# Side-chain swaps in a nanobody directed at an SRPBCC domain

The starting design was a 114-residue nanobody (VHH), set against several strands and adjoining loops of an SRPBCC domain-containing protein from Actinomycetota. All structures and outcomes described here were computed, and none has been tested experimentally.

Target sequence: MAGSTGRNNDIISLRIVTQFPAEAARIFSIIGDGGQWPETLDPRILKRNPNSRVIAALADFSRPEFTIEPNTEGCEVTLLHDLIQNDEDRNEYQKLWSAWFKTINKRVTV

Starting nanobody: QVQLQESGGGLVQAGGSLRLSCAASGSISSNDVAGWYRQAPGKQREFVAISQKDRSRYAGSVKGRFTISRDNAKNTVYLQMNSLEPEDTAVYYCNVFPNEGEYWGQGTQVTVSA

Residues are numbered sequentially along each chain, without an antibody numbering scheme. In the binder's CDR1, N31 made a backbone hydrogen bond to target R44, D32 formed a salt bridge with the same arginine, and V33 rested on target L46. In CDR2, I50, Q52, R55 and R57 gathered around target F61. In CDR3, F97 covered target L46 and I55, while E100 and E102 paired with target R48 and R53, respectively. From the framework, Y37 hydrogen-bonded to target R63, E46 to target N8, and F47 lay against target I11 and L83.

Each variant was compared with the parent sequence, meaning the best design up to that point.

## Q52F + E100Y

Carrying Q52F + E100Y, the binder was predicted to bind worse than the parent sequence. Binder Q52 had leaned on target F61, and E100 had paired with R48 on a target strand. Tyrosine cannot form that salt bridge, which may have contributed. The variant had no reliable pose in which to examine either new ring.

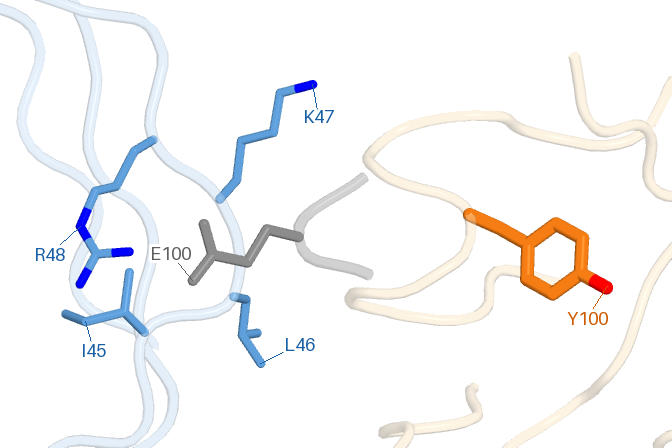
E100Y overlaid on the parent pose near target L46, K47 and R48, with the old side chain gray, the new one orange and target residues blue. Only one of the repeated predictions is pictured each time, with dashes for its possible hydrogen bonds; the description keeps to bonds found in a majority of the models.

## I50L + Q52H + F97W

With I50L + Q52H + F97W, the modelled association with the target deteriorated. The first two swaps reshaped side chains beside target F61, and the third enlarged the ring over target L46 and I55. The binder could not be placed with confidence, so its contacts did not explain the decline.

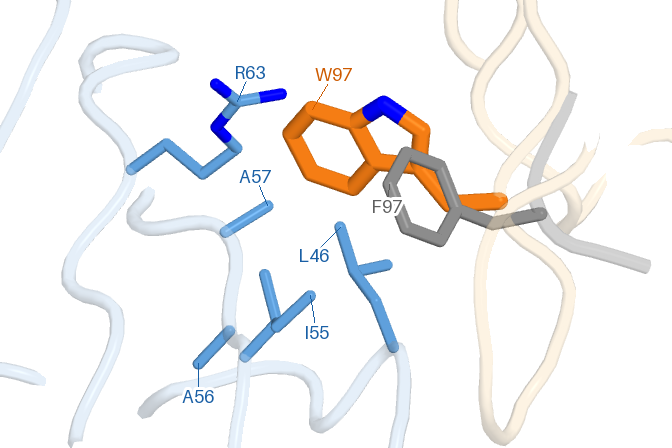
F97W overlaid on the parent pose, beside target L46, I55 and R63.

## R57V + F97Y + G101Y

With R57V + F97Y + G101Y in place, the binder was predicted to underperform the parent sequence. Binder R57 had stretched along target F61, L83 and Q85 and hydrogen-bonded to the L83 backbone. Valine has neither that reach nor a side-chain donor, while the tyrosines added a hydroxyl and a whole ring near target L46. No dependable pose emerged, and any of these swaps could have been responsible.

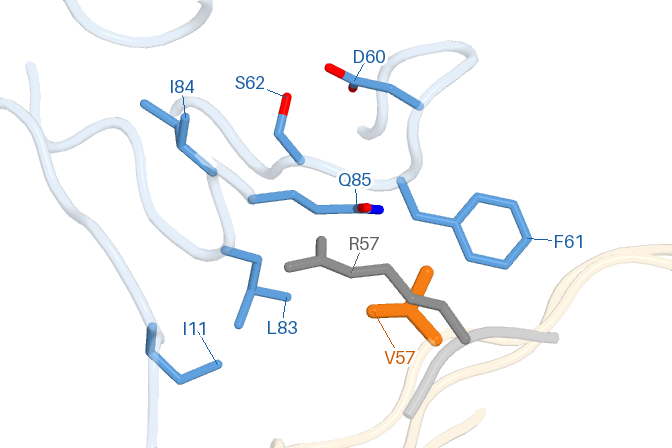
R57V beside target F61, L83 and Q85.

## E100P

Swapping in E100P left a weaker predicted binder, without a well-defined pose. This lone swap removed the carboxylate that had paired with target R48, suggesting that the salt bridge mattered. Proline also restricts the backbone, however, so a change in the shape of CDR3 was another possible cause.

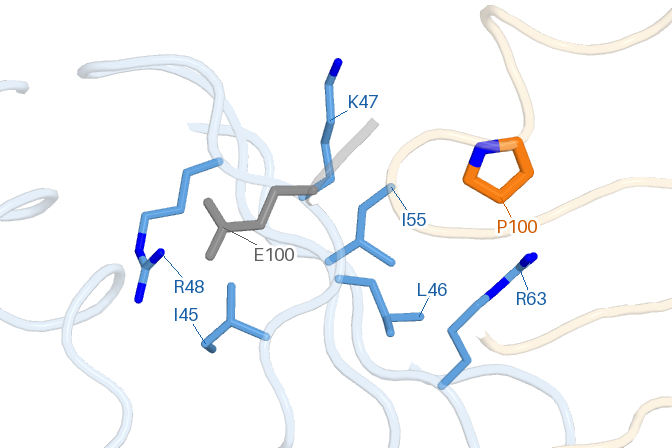
E100P overlaid on the parent pose, near target L46, K47 and R48.

## R55N + R57A + F97Y

In the R55N + R57A + F97Y variant, interaction with the target was computed to be less favoured. Binder R55 and R57 had both flanked target F61, donating hydrogen bonds to the backbone of target A59 and L83, respectively. Shorter side chains would probably struggle to reach those loops, although the pose was uncertain and the effect of F97Y could not be separated.

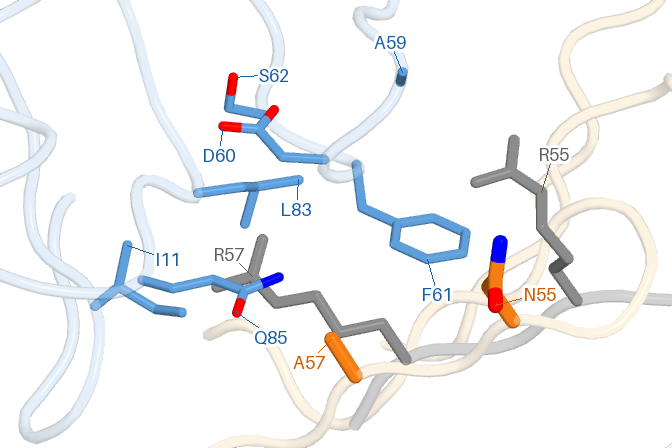
R57A and R55N around target A59, F61 and L83.

## R55W + R57N + E100D

Relative to the parent sequence, R55W + R57N + E100D weakened the predicted association. The binder again lost both arginines that had bonded to the target backbone. Aspartate preserved the negative charge facing target R48, but on a side chain one methylene shorter. Whether it could still reach was unclear, as no convincing complex was obtained.

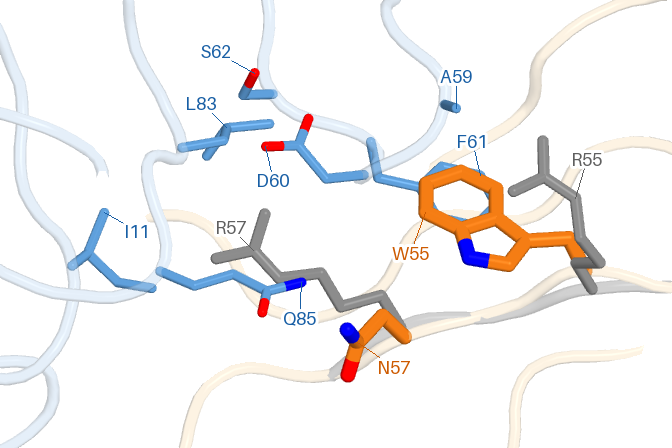
R57N and R55W overlaid on the parent pose, near target A59, F61 and L83.

## S56M + F97I + E100S

Carrying S56M + F97I + E100S, the binder was expected to bind less well than the parent sequence. Binder S56 had only grazed target F61, whereas F97 had covered target L46 and I55 and E100 had engaged target R48. Losing both the ring and the charge plausibly loosened CDR3 from the strands, though the new contacts were unresolved. The starting design remained the parent sequence.

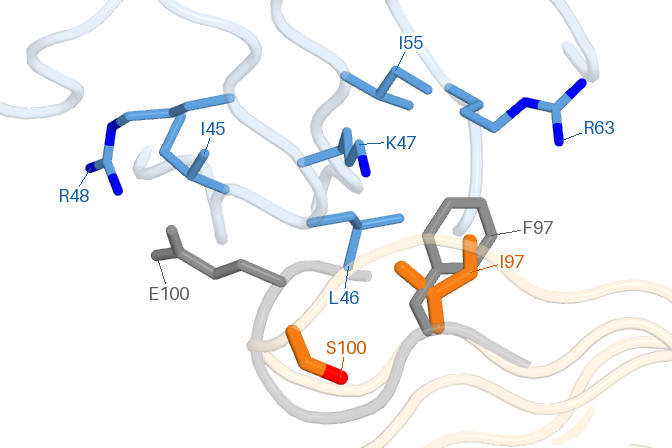
F97I and E100S overlaid on the parent pose, near target L46, R48 and I55.

## F97W + G101N

With F97W + G101N, the modelled association improved, and both swaps were carried forward. Binder W97 kept the contacts with target L46 and I55 and extended to K47, while N101, like the glycine before it, merely brushed target L46. Elsewhere, binder R57 gained a hydrogen bond to the backbone of target D60, and binder E102 lost its salt bridge with target R53.

The broader indole may have covered the nonpolar strand surface more fully. Yet F97W had also appeared in the poorer I50L + Q52H + F97W variant, so its companions mattered, and the gain could be assigned only to the pair.

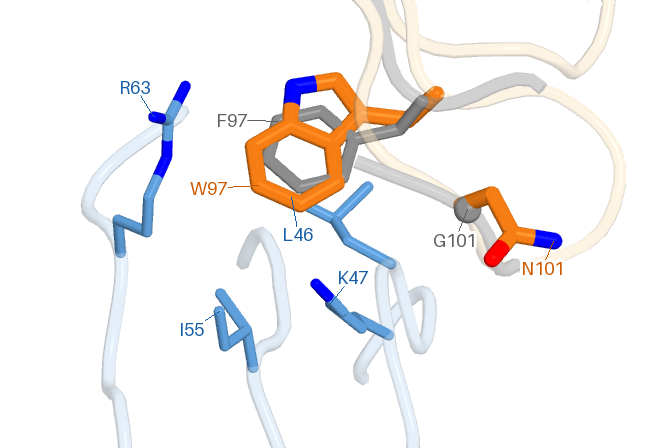
F97W and G101N beside target L46, K47 and I55.

## I50L

With I50L in place, the binder was predicted to outbind the parent sequence, and the swap was kept. Leucine sat against target F61 as isoleucine had, and the gain came despite the loss of the hydrogen bond from binder R55 to the backbone of target A59. Moving the side-chain branch outward may have improved the fit against the ring, although the contacts did not show why.

The earlier decline of I50L + Q52H + F97W could now be traced to Q52H, the absence of G101N, or both.

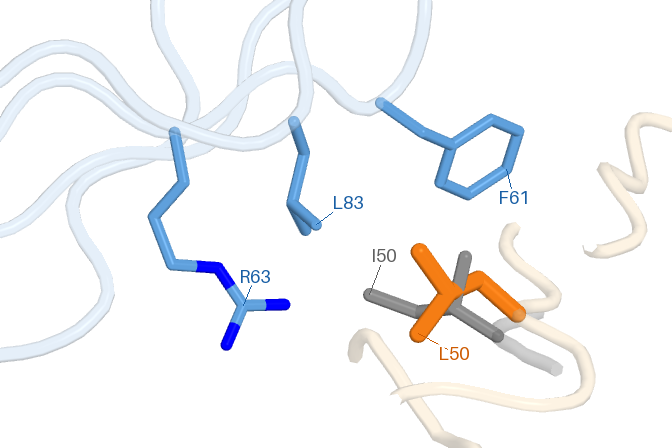
I50L beside target F61, R63 and L83.

## S56F + W97M

Swapping in S56F + W97M produced a much weaker predicted binder that could not be reliably positioned. A flexible methionine replaced the broad ring over target L46, K47 and I55, while a bulky phenylalanine replaced a serine at the fringe of target F61. Lost coverage in CDR3 and crowding in CDR2 were both plausible causes.

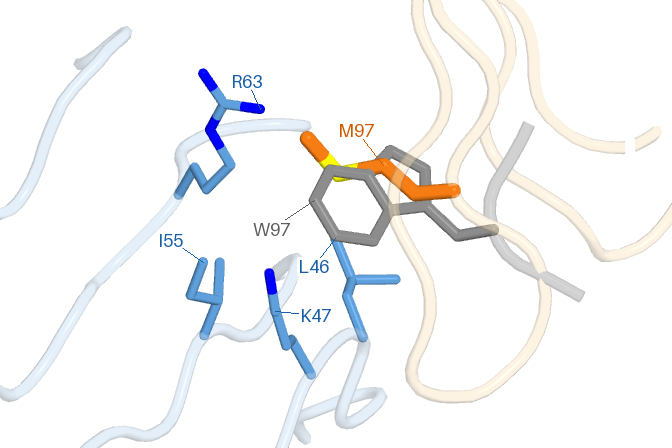
W97M beside target L46, K47 and I55.

## D32N + S51T + R55W

In the D32N + S51T + R55W variant, the computed interaction was strongly disfavoured. D32N neutralised the binder's salt-bridge partner for target R44. Near target F61, S51T added a branch at a marginal contact, and R55W exchanged a flexible, charged side chain for a rigid ring. Without a trustworthy pose, the loss of charge pairing could not be distinguished from a poor steric fit.

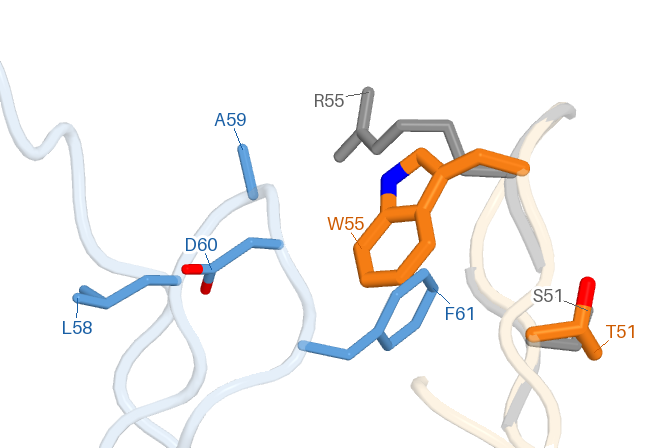
R55W and S51T overlaid on the parent pose, near target A59, D60 and F61.

## Q52F + R57W + A59L

Relative to the parent sequence, Q52F + R57W + A59L greatly weakened the modelled association. Binder Q52 and R57 had both bordered target F61, while binder A59 had scarcely met target N9. Aromatic rings might seem natural partners for F61, but tryptophan was unlikely to reproduce the arginine's hydrogen bonds to the backbone of target D60 and L83. No settled pose was available to confirm this reading.

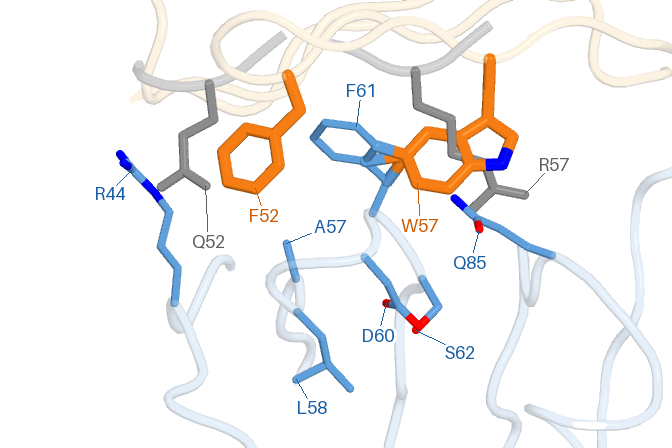
R57W and Q52F near target R44, D60, F61 and Q85.

## S51Q + R57G

Carrying S51Q + R57G, the binder was predicted to bind far worse than the parent sequence, and its placement was uncertain. Glycine removed the entire side chain that had bridged the backbone of target D60 and L83 and lain along F61 and Q85. That loss was a likely cause, though the longer glutamine at binder position 51 may also have disturbed CDR2.

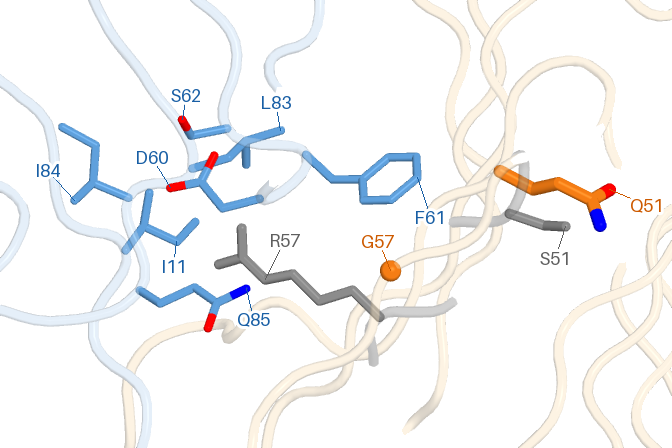
R57G and S51Q near target D60, F61, L83 and Q85.

## N31D + V33D + Y58D

With N31D + V33D + Y58D, the predicted association improved, and all three swaps entered the parent sequence. Binder D33 stayed against target L46 and formed a salt bridge with target R44, which lost both its pairing with binder D32 and its backbone hydrogen bond with binder position 31. D31 made no persistent target contact, nor did binder position 58 before or after the swap.

Position 33 may have offered an acid a better approach to R44, but no swap was tested alone. The gain came even though binder R55 now lay close to the like charge of target R44.

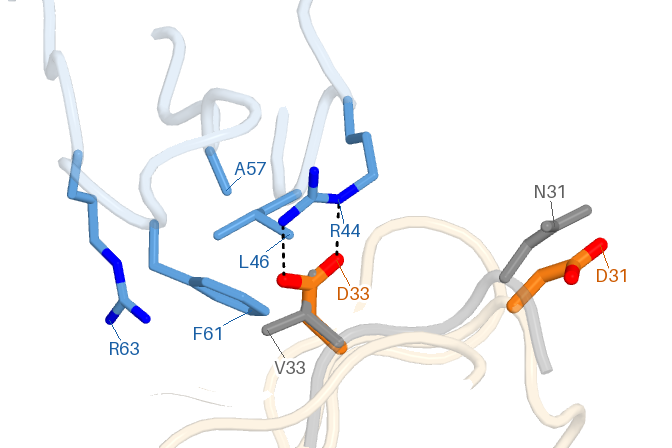
V33D and N31D near target R44, L46 and F61.

## D33L + Q52R

With D33L + Q52R in place, the binder roughly matched the parent sequence in predicted binding, and the swaps were not kept. Binder L33 gave up the salt bridge but spread across target L46, A57 and F61, while binder D31 took over the pairing with target R44 and added a backbone hydrogen bond.

Binder R52 stayed against target R44 and F61, as Q52 had been, and reached target D42 through a salt bridge and a hydrogen bond to its backbone. It also replaced binder R55 as the positive charge close to R44. These gains and losses apparently balanced.

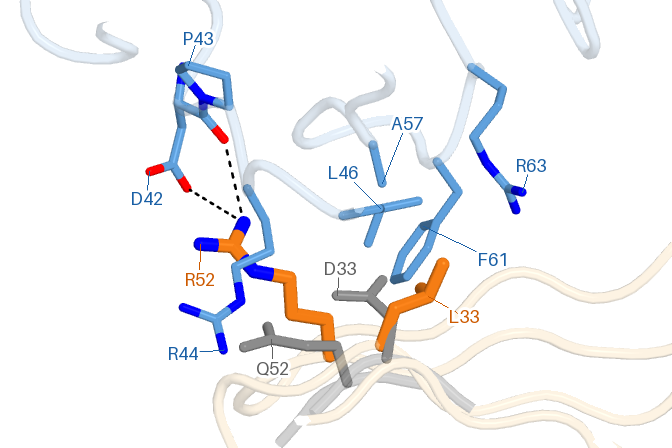
D33L and Q52R among target D42, R44, L46, A57 and F61.

## L50I + Q52H + W97F

Swapping in L50I + Q52H + W97F left a weaker predicted binder. Binder I50 still met target F61, and H52 retained the glutamine's contacts with target R44 and F61. Binder F97 touched target L46 and R63 but no longer K47 or I55, and binder E100 slipped off target L46. New salt bridges from binder E102 to target K47 and R53 evidently did not compensate. The decline fitted the reversal of two retained swaps, although histidine may have contributed.

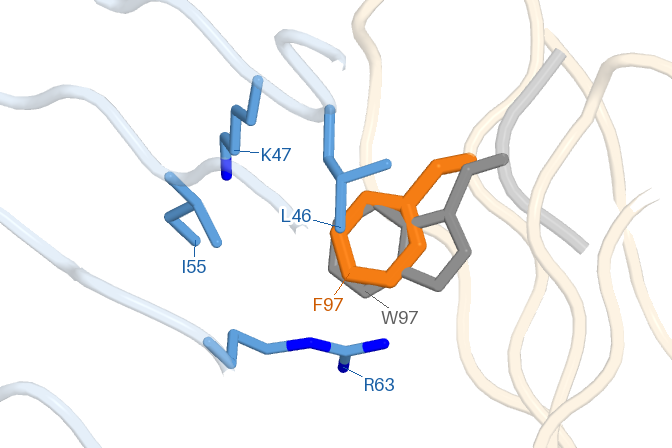
W97F beside target L46, K47, I55 and R63.

## S51N + R57F

In the S51N + R57F variant, the modelled interaction was heavily disfavoured, and the parent sequence was retained. Phenylalanine could in principle lie against target F61, but its ring cannot donate the hydrogen bonds that binder R57 had made to the target backbone. The pose was indeterminate, and a cost from asparagine at the peripheral binder position 51 could not be excluded.

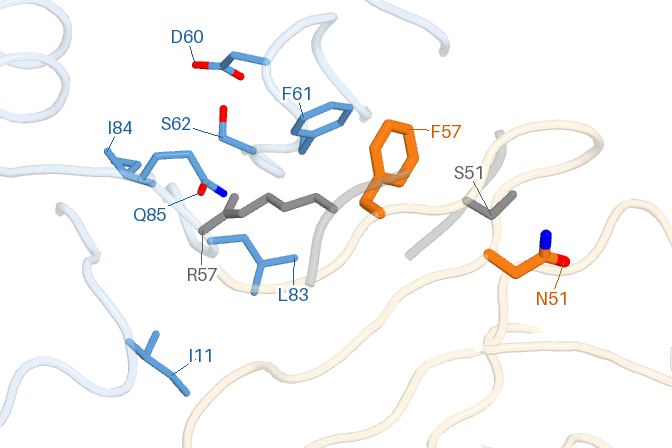
R57F and S51N near target D60, F61, L83 and Q85.

## The resulting design and the target's preferences

The best design combined N31D + V33D + I50L + Y58D + F97W + G101N. It was predicted to bind far better than the starting nanobody, with a confidently modelled interface.

Final nanobody: QVQLQESGGGLVQAGGSLRLSCAASGSISSDDDAGWYRQAPGKQREFVALSQKDRSRDAGSVKGRFTISRDNAKNTVYLQMNSLEPEDTAVYYCNVWPNENEYWGQGTQVTVSA

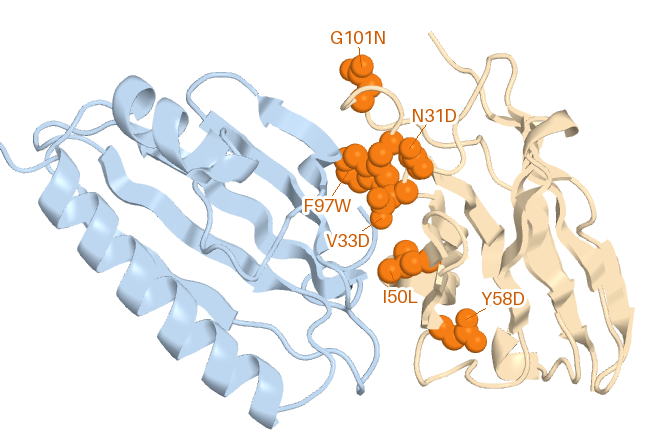
The final complex, with the target pale blue, the binder pale orange and side chains that differ from the start shown as orange spheres.

On the target's strands, the predictions favoured a broad aromatic at binder position 97, where tryptophan, accompanied by N101, covered target L46, K47 and I55. They also favoured glutamate at binder position 100 opposite target R48, and a CDR1 acid for target R44. Binder D33 supplied that acid, although D31 did so in a comparable design carrying L33 and R52.

Around target F61, the predictions favoured leucine at binder position 50, the only gain isolated to one swap, together with the long polar side chains of Q52, R55 and R57, the last bonding to the backbone of target D60 and L83. The binder's framework residues Y37 and F47 completed the interface but were never varied.

The changes to avoid, on these predictions, were replacing binder R57 or E100, shrinking position 97, and putting rings at positions 52 or 55. Every variant with such a change fared worse, though all except E100P carried other swaps that may have shared the cost.